Mutating a minibinder against the protease Prp

The target was Prp from Bacillaceae, a cysteine protease involved in ribosomal protein processing. Its site comprised a helical stretch from K30 to E50, the loop just before it, the strand residues V58 and M60, and a patch around L97, Q100 and Y101.

Target sequence: MIQVVFERNDNNSIHTFTMSGHAEAAERGKDLVCAGASAVSFGAVNAIAEICDVRLDVEMKGEGGFLRCRVPEKLKLDTYEKVQILLEGLFYSLKTLEEQYGQFIRITNN

Starting binder sequence: NAQRLMAEQLAKDLKNFGDMFGDEEIEDPKDRALARVVISTAKPFFRSFARNEDPEFGQEMLDFLDDLSERLLGEN

The 76-residue binder met this site with two helices. All structures and binding effects here were model predictions, and experiments might show something different. Each variant was made from the incumbent, the best design up to that point, and compared with it. Mutations always refer to the binder.

1. M6T changed a helix 1 methionine that lay against target F42, V45 and M60. The predicted binding call was a large loss, and the starting design remained the incumbent. The model could not place the variant on the target with confidence. Threonine is short, polar and branched near the backbone, so it probably could not fill this hydrophobic patch.

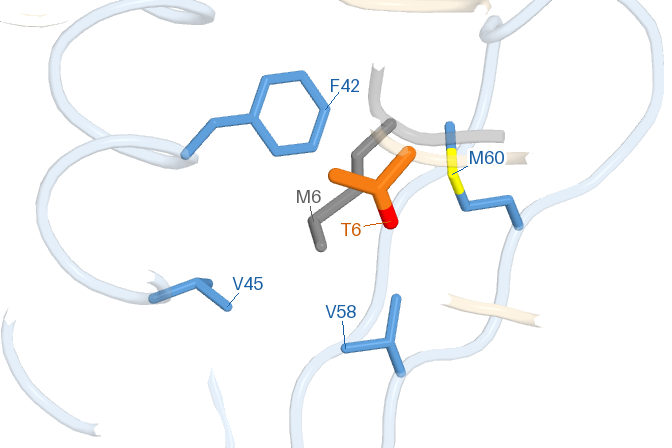
M6T near target F42, V45, V58 and M60, with the old side chain gray, the new one orange and target residues blue. In every panel, a dashed line is a polar contact in that particular model; the discussion ignores those that don't recur across predictions.

2. E8K reversed the charge of a helix 1 residue that had no lasting contact with the target. The model suggested that affinity stayed about where it was, and the mutation was not kept. Lysine also made no consistent contact, which probably explained why the charge mattered so little.

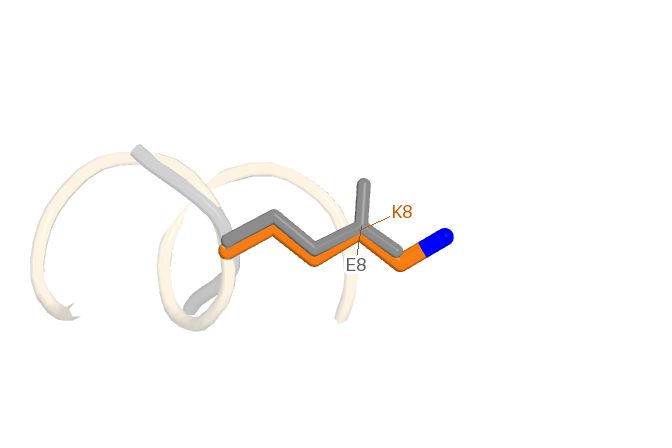
E8K, with no target residue close enough to be drawn.

3. M20F replaced a helix 1 methionine that touched target A26, E27, R28 and D31 and made a backbone hydrogen bond to R28. Predicted affinity was roughly maintained, and the incumbent stood. The ring lay against target R28, G29 and L32, while binder L34 lost touch with target V33. One set of contacts seemed to have been traded for another of similar value.

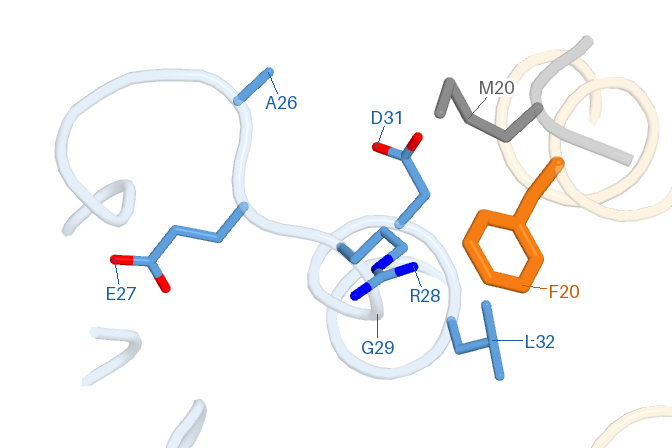
M20F beside target residues A26 through L32.

4. A35G removed a methyl group in helix 2 that only grazed target L32. It was predicted to be beneficial for binding, and the variant became the incumbent. Glycine likewise only grazed L32. Binder M20 gained target L32 but lost A26 and its hydrogen bond to R28, and binder L34 lost target V33. A small shift in seating was possible, but these contacts did not explain the gain.

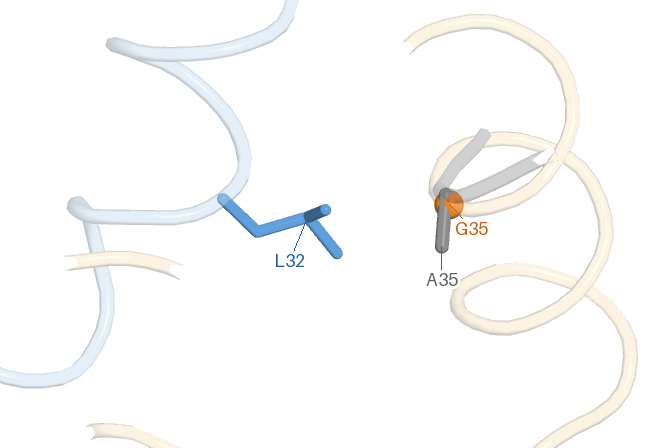
A35G next to target L32.

5. M6F put an aromatic ring where methionine met target F42, V45 and M60. The computed call was a large loss, and the mutation was dropped. No reliable binding arrangement emerged. Hydrophobicity alone was apparently insufficient: a broad, rigid ring may not have fitted a space that suited a flexible chain.

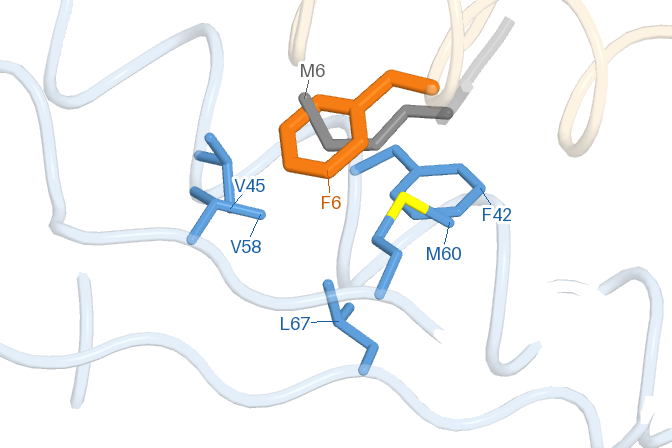
M6F among target F42, V45, V58, M60 and L67.

6. N16R lengthened a helix 1 residue that rested against target D31. The model suggested lower affinity than before, so the incumbent was retained. Arginine kept the contact and added a salt bridge to that aspartate. The contacts did not account for the loss, although exposed salt bridges often barely repay the cost of shedding water and ordering a long side chain.

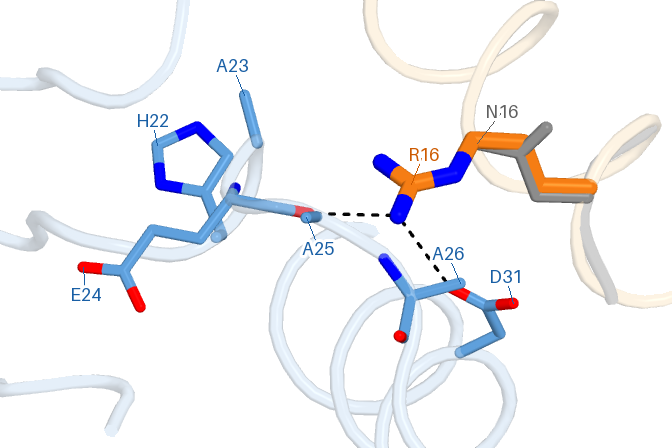
N16R near target D31 and residues H22 through A26.

7. F17Y added a hydroxyl to a helix 1 ring that lay against target L32 and A35. Predicted affinity worsened sharply, and the mutation was discarded. Tyrosine kept L32 but lost A35, and binder K30 lost its hydrogen bond to the backbone of target Q100. This nonpolar spot probably had neither room nor a partner for the hydroxyl.

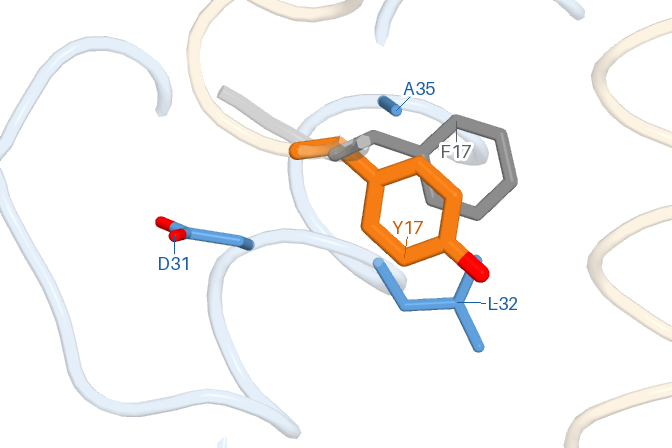
F17Y with target D31, L32 and A35.

8. L34F enlarged a helix 2 leucine that touched target L32, L97 and Y101. It was predicted to be strongly detrimental to binding and was not kept. Phenylalanine retained those neighbors and added target G36, but binder K30 lost its contacts with target Q100 and Y101, including the hydrogen bond. The larger ring may have propped this end of the helix away from the target.

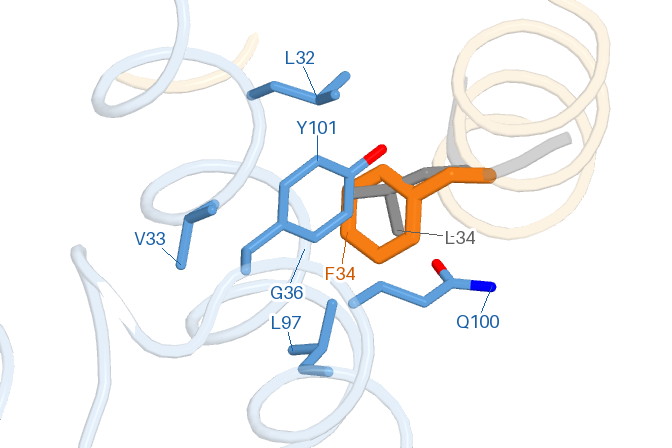
L34F among target L32, V33, G36, L97, Q100 and Y101.

9. Q3G, F45I and N52Q were made together. In helix 1, Q3 had brushed target R55; in helix 2, F45 had lain against target F42 and N46, and N52 had brushed target E50. The predicted call was a large loss, and none was kept. G3 made no lasting contact, I45 touched target F42 and G43, and Q52 hydrogen-bonded to target E50. Several helix 1 contacts also shifted. Losing the ring at position 45 was a plausible cause, but it was not tested alone.

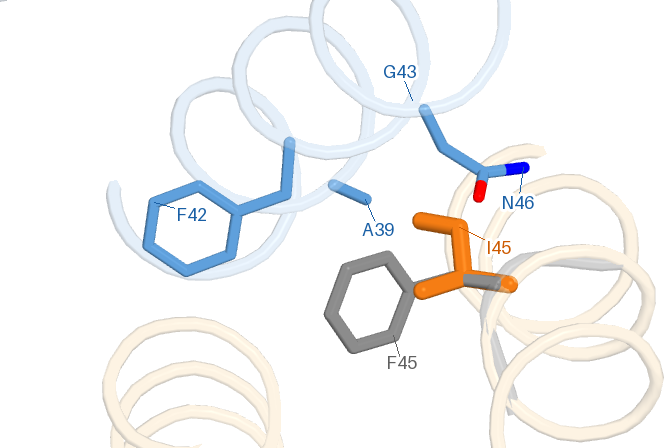
F45I with target A39, F42, G43 and N46.

10. M6L offered a branched side chain of similar size to the methionine against target F42, V45 and M60. The model suggested lower affinity than before, and methionine stayed. Leucine touched the same residues, but binder L5 lost target M60, and contacts rearranged further along, including a new salt bridge from binder E24 to target R28. The loss was milder than with threonine or phenylalanine, suggesting that leucine had suitable chemistry but an imperfect shape.

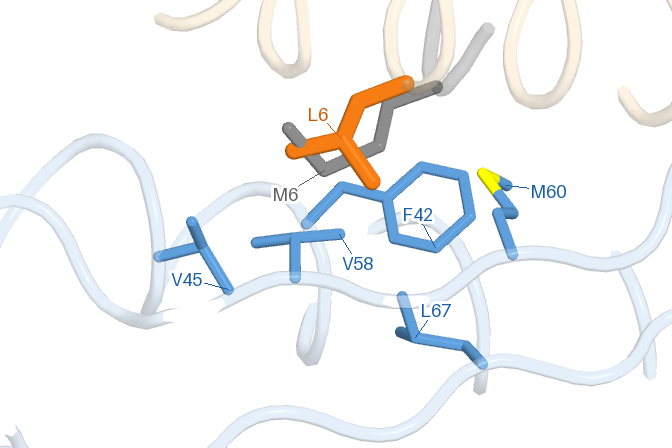
M6L among target F42, V45, V58, M60 and L67.

11. L10W, K12H and M20Q all fell in helix 1. L10 had touched target S38, A39 and F42, K12 had no regular partner, and M20 had touched target L32. Predicted affinity worsened greatly, and the incumbent stood. W10 lost S38, H12 stayed clear of the target, and Q20 hydrogen-bonded to the backbone of target D31 and L32. Binder A2, L5 and D13 lost contacts with target V58, M60 and A35, respectively. Bulky tryptophan may have lifted the helix, though the blame could not be separated.

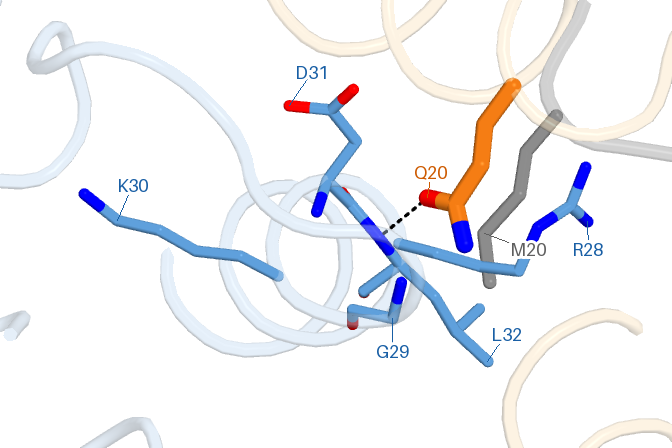
M20Q beside target R28, G29, K30, D31 and L32.

12. L5Q placed a polar side chain in helix 1 where leucine touched target M60. It was predicted to be about neutral for binding and was not carried forward. Glutamine still reached M60. The position probably lay at the rim, where a side chain could touch the target and keep its polar tip in water.

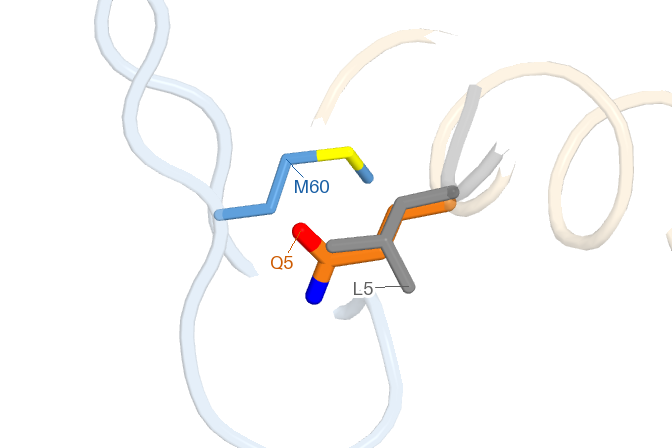
L5Q next to target M60.

13. A2R, F17N and R51Q were combined. A2 had touched target V58, F17 had touched target L32 and A35, and R51 in helix 2 had formed a salt bridge with target E50. The computed call was a large loss, and all were dropped. R2 kept V58. N17 hydrogen-bonded to the backbone of target D31 and L32 but lost A35, and Q51 lost the salt bridge. Either lost interaction could have mattered.

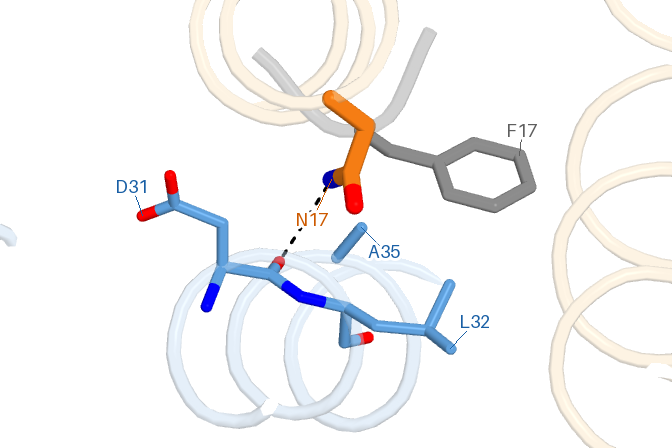
F17N with target D31, L32 and A35.

14. F17M exchanged the ring against target L32 and A35 for a flexible chain. The model suggested higher affinity than before, and this variant, which also carried A35G, became the incumbent. Methionine touched the same residues, so a better fit could only be inferred. Both polar replacements, tyrosine and asparagine, had lost target A35, consistent with a spot that preferred an adaptable, nonpolar side chain.

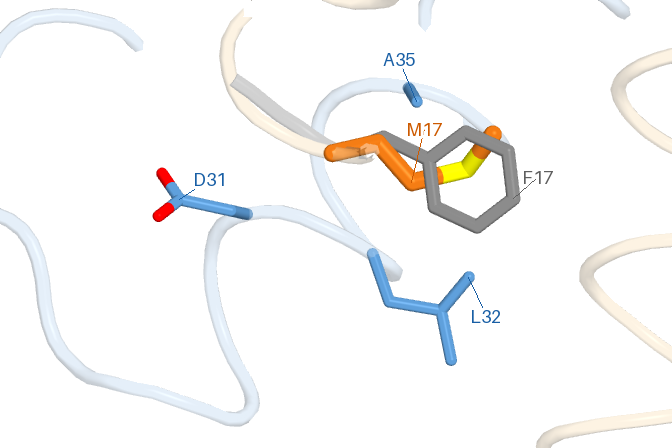
F17M with target D31, L32 and A35.

15. Q3I, M6K and K30R were made together. Q3 had brushed target R55, and M6 had met target F42, V45 and M60. Binder K30, in helix 2, had touched and hydrogen-bonded to target Q100 and Y101. Predicted affinity worsened sharply, and the incumbent was retained. The model found no dependable way to seat the variant. A charge in the hydrophobic patch at position 6 was the likeliest cause, given the earlier results there, but it was not isolated.

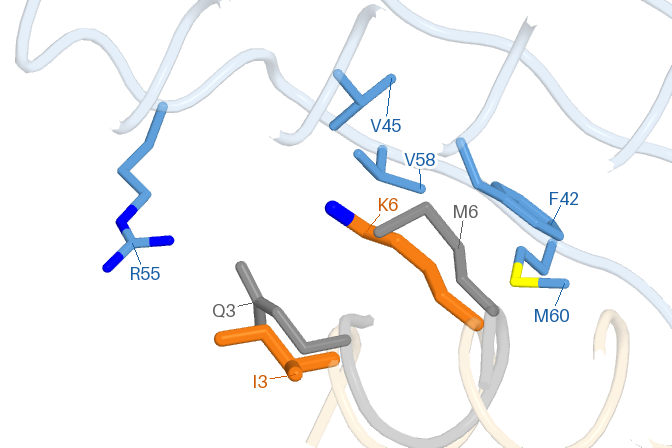
M6K and Q3I near target F42, V45, R55, V58 and M60.

16. Q9M replaced a helix 1 glutamine that lay against target F42 and M60. It was predicted to be detrimental to binding and was discarded. Methionine kept both neighbors and added target H22 and G64. The contacts left the loss unexplained; touching more of the target did not ensure a better prediction.

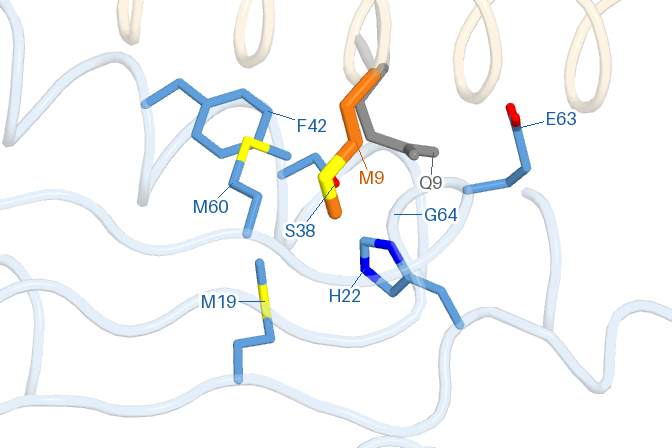
Q9M near target H22, F42, M60 and G64.

17. Q3P, M20E and A33R were combined. Q3 had brushed target R55, M20 had touched target R28 and D31, and A33 in helix 2 had no regular partner. The predicted call was a gain, and the variant became the incumbent. Neither P3 nor R33 made lasting contact. E20 hydrogen-bonded to the backbone of target G29, K30, D31 and L32, despite the nearby like charge of target D31, and binder F21 gained target L32. A carboxylate suits the free amide groups at the start of a helix, so E20 may have capped the target's helix. It was not tested alone, however, and Q20 had made some of these bonds in a losing combination.

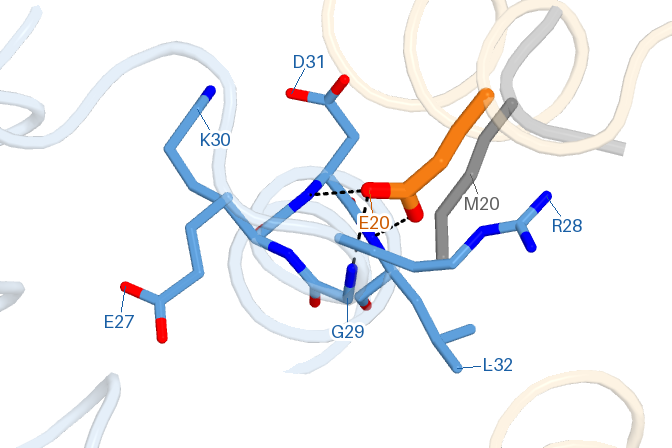
M20E beside target E27, R28, G29, K30, D31 and L32.

The best design overall was variant 17, carrying Q3P, F17M, M20E, A33R and A35G. It was predicted to bind far better than the starting design, with a confidently modelled interface.

Final binder sequence: NAPRLMAEQLAKDLKNMGDEFGDEEIEDPKDRRLGRVVISTAKPFFRSFARNEDPEFGQEMLDFLDDLSERLLGEN

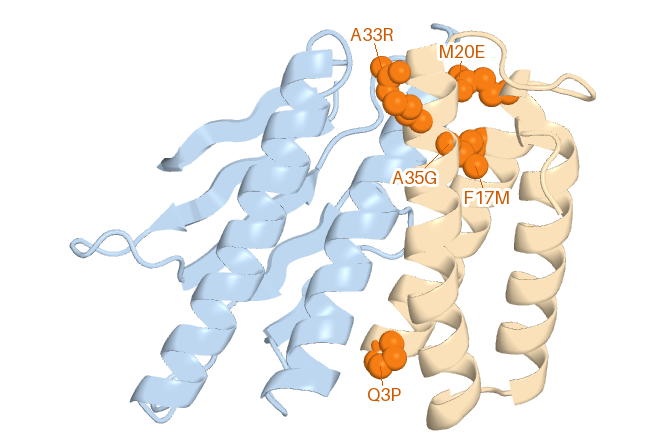
The final complex, with the target pale blue, the binder pale orange and side chains that differ from the start as orange spheres.

For this target, the predictions favored closely fitted nonpolar side chains: binder M6 against target F42, V45 and M60, binder M17 against target L32 and A35, and binder L34 against target L32, L97 and Y101. Glycine was preferred to alanine at binder position 35. Binder L10 and F45 also covered target F42, though they were changed only in combinations.

Around this core, the favored design kept binder Q9 and N16, hydrogen bonds from binder K30 to target Q100 and binder D13 to target S38, and a salt bridge from binder R51 to target E50. It also aimed binder E20 at the backbone of target residues 29 to 32, although that gain was shared with Q3P and A33R. Binder positions 5, 8 and 20 each tolerated a change.

The predictions argued against replacing binder M6, putting polar groups at position 17, or adding an aromatic ring at 34. They also gave no reason to prize an extra salt bridge or added contacts for their own sake.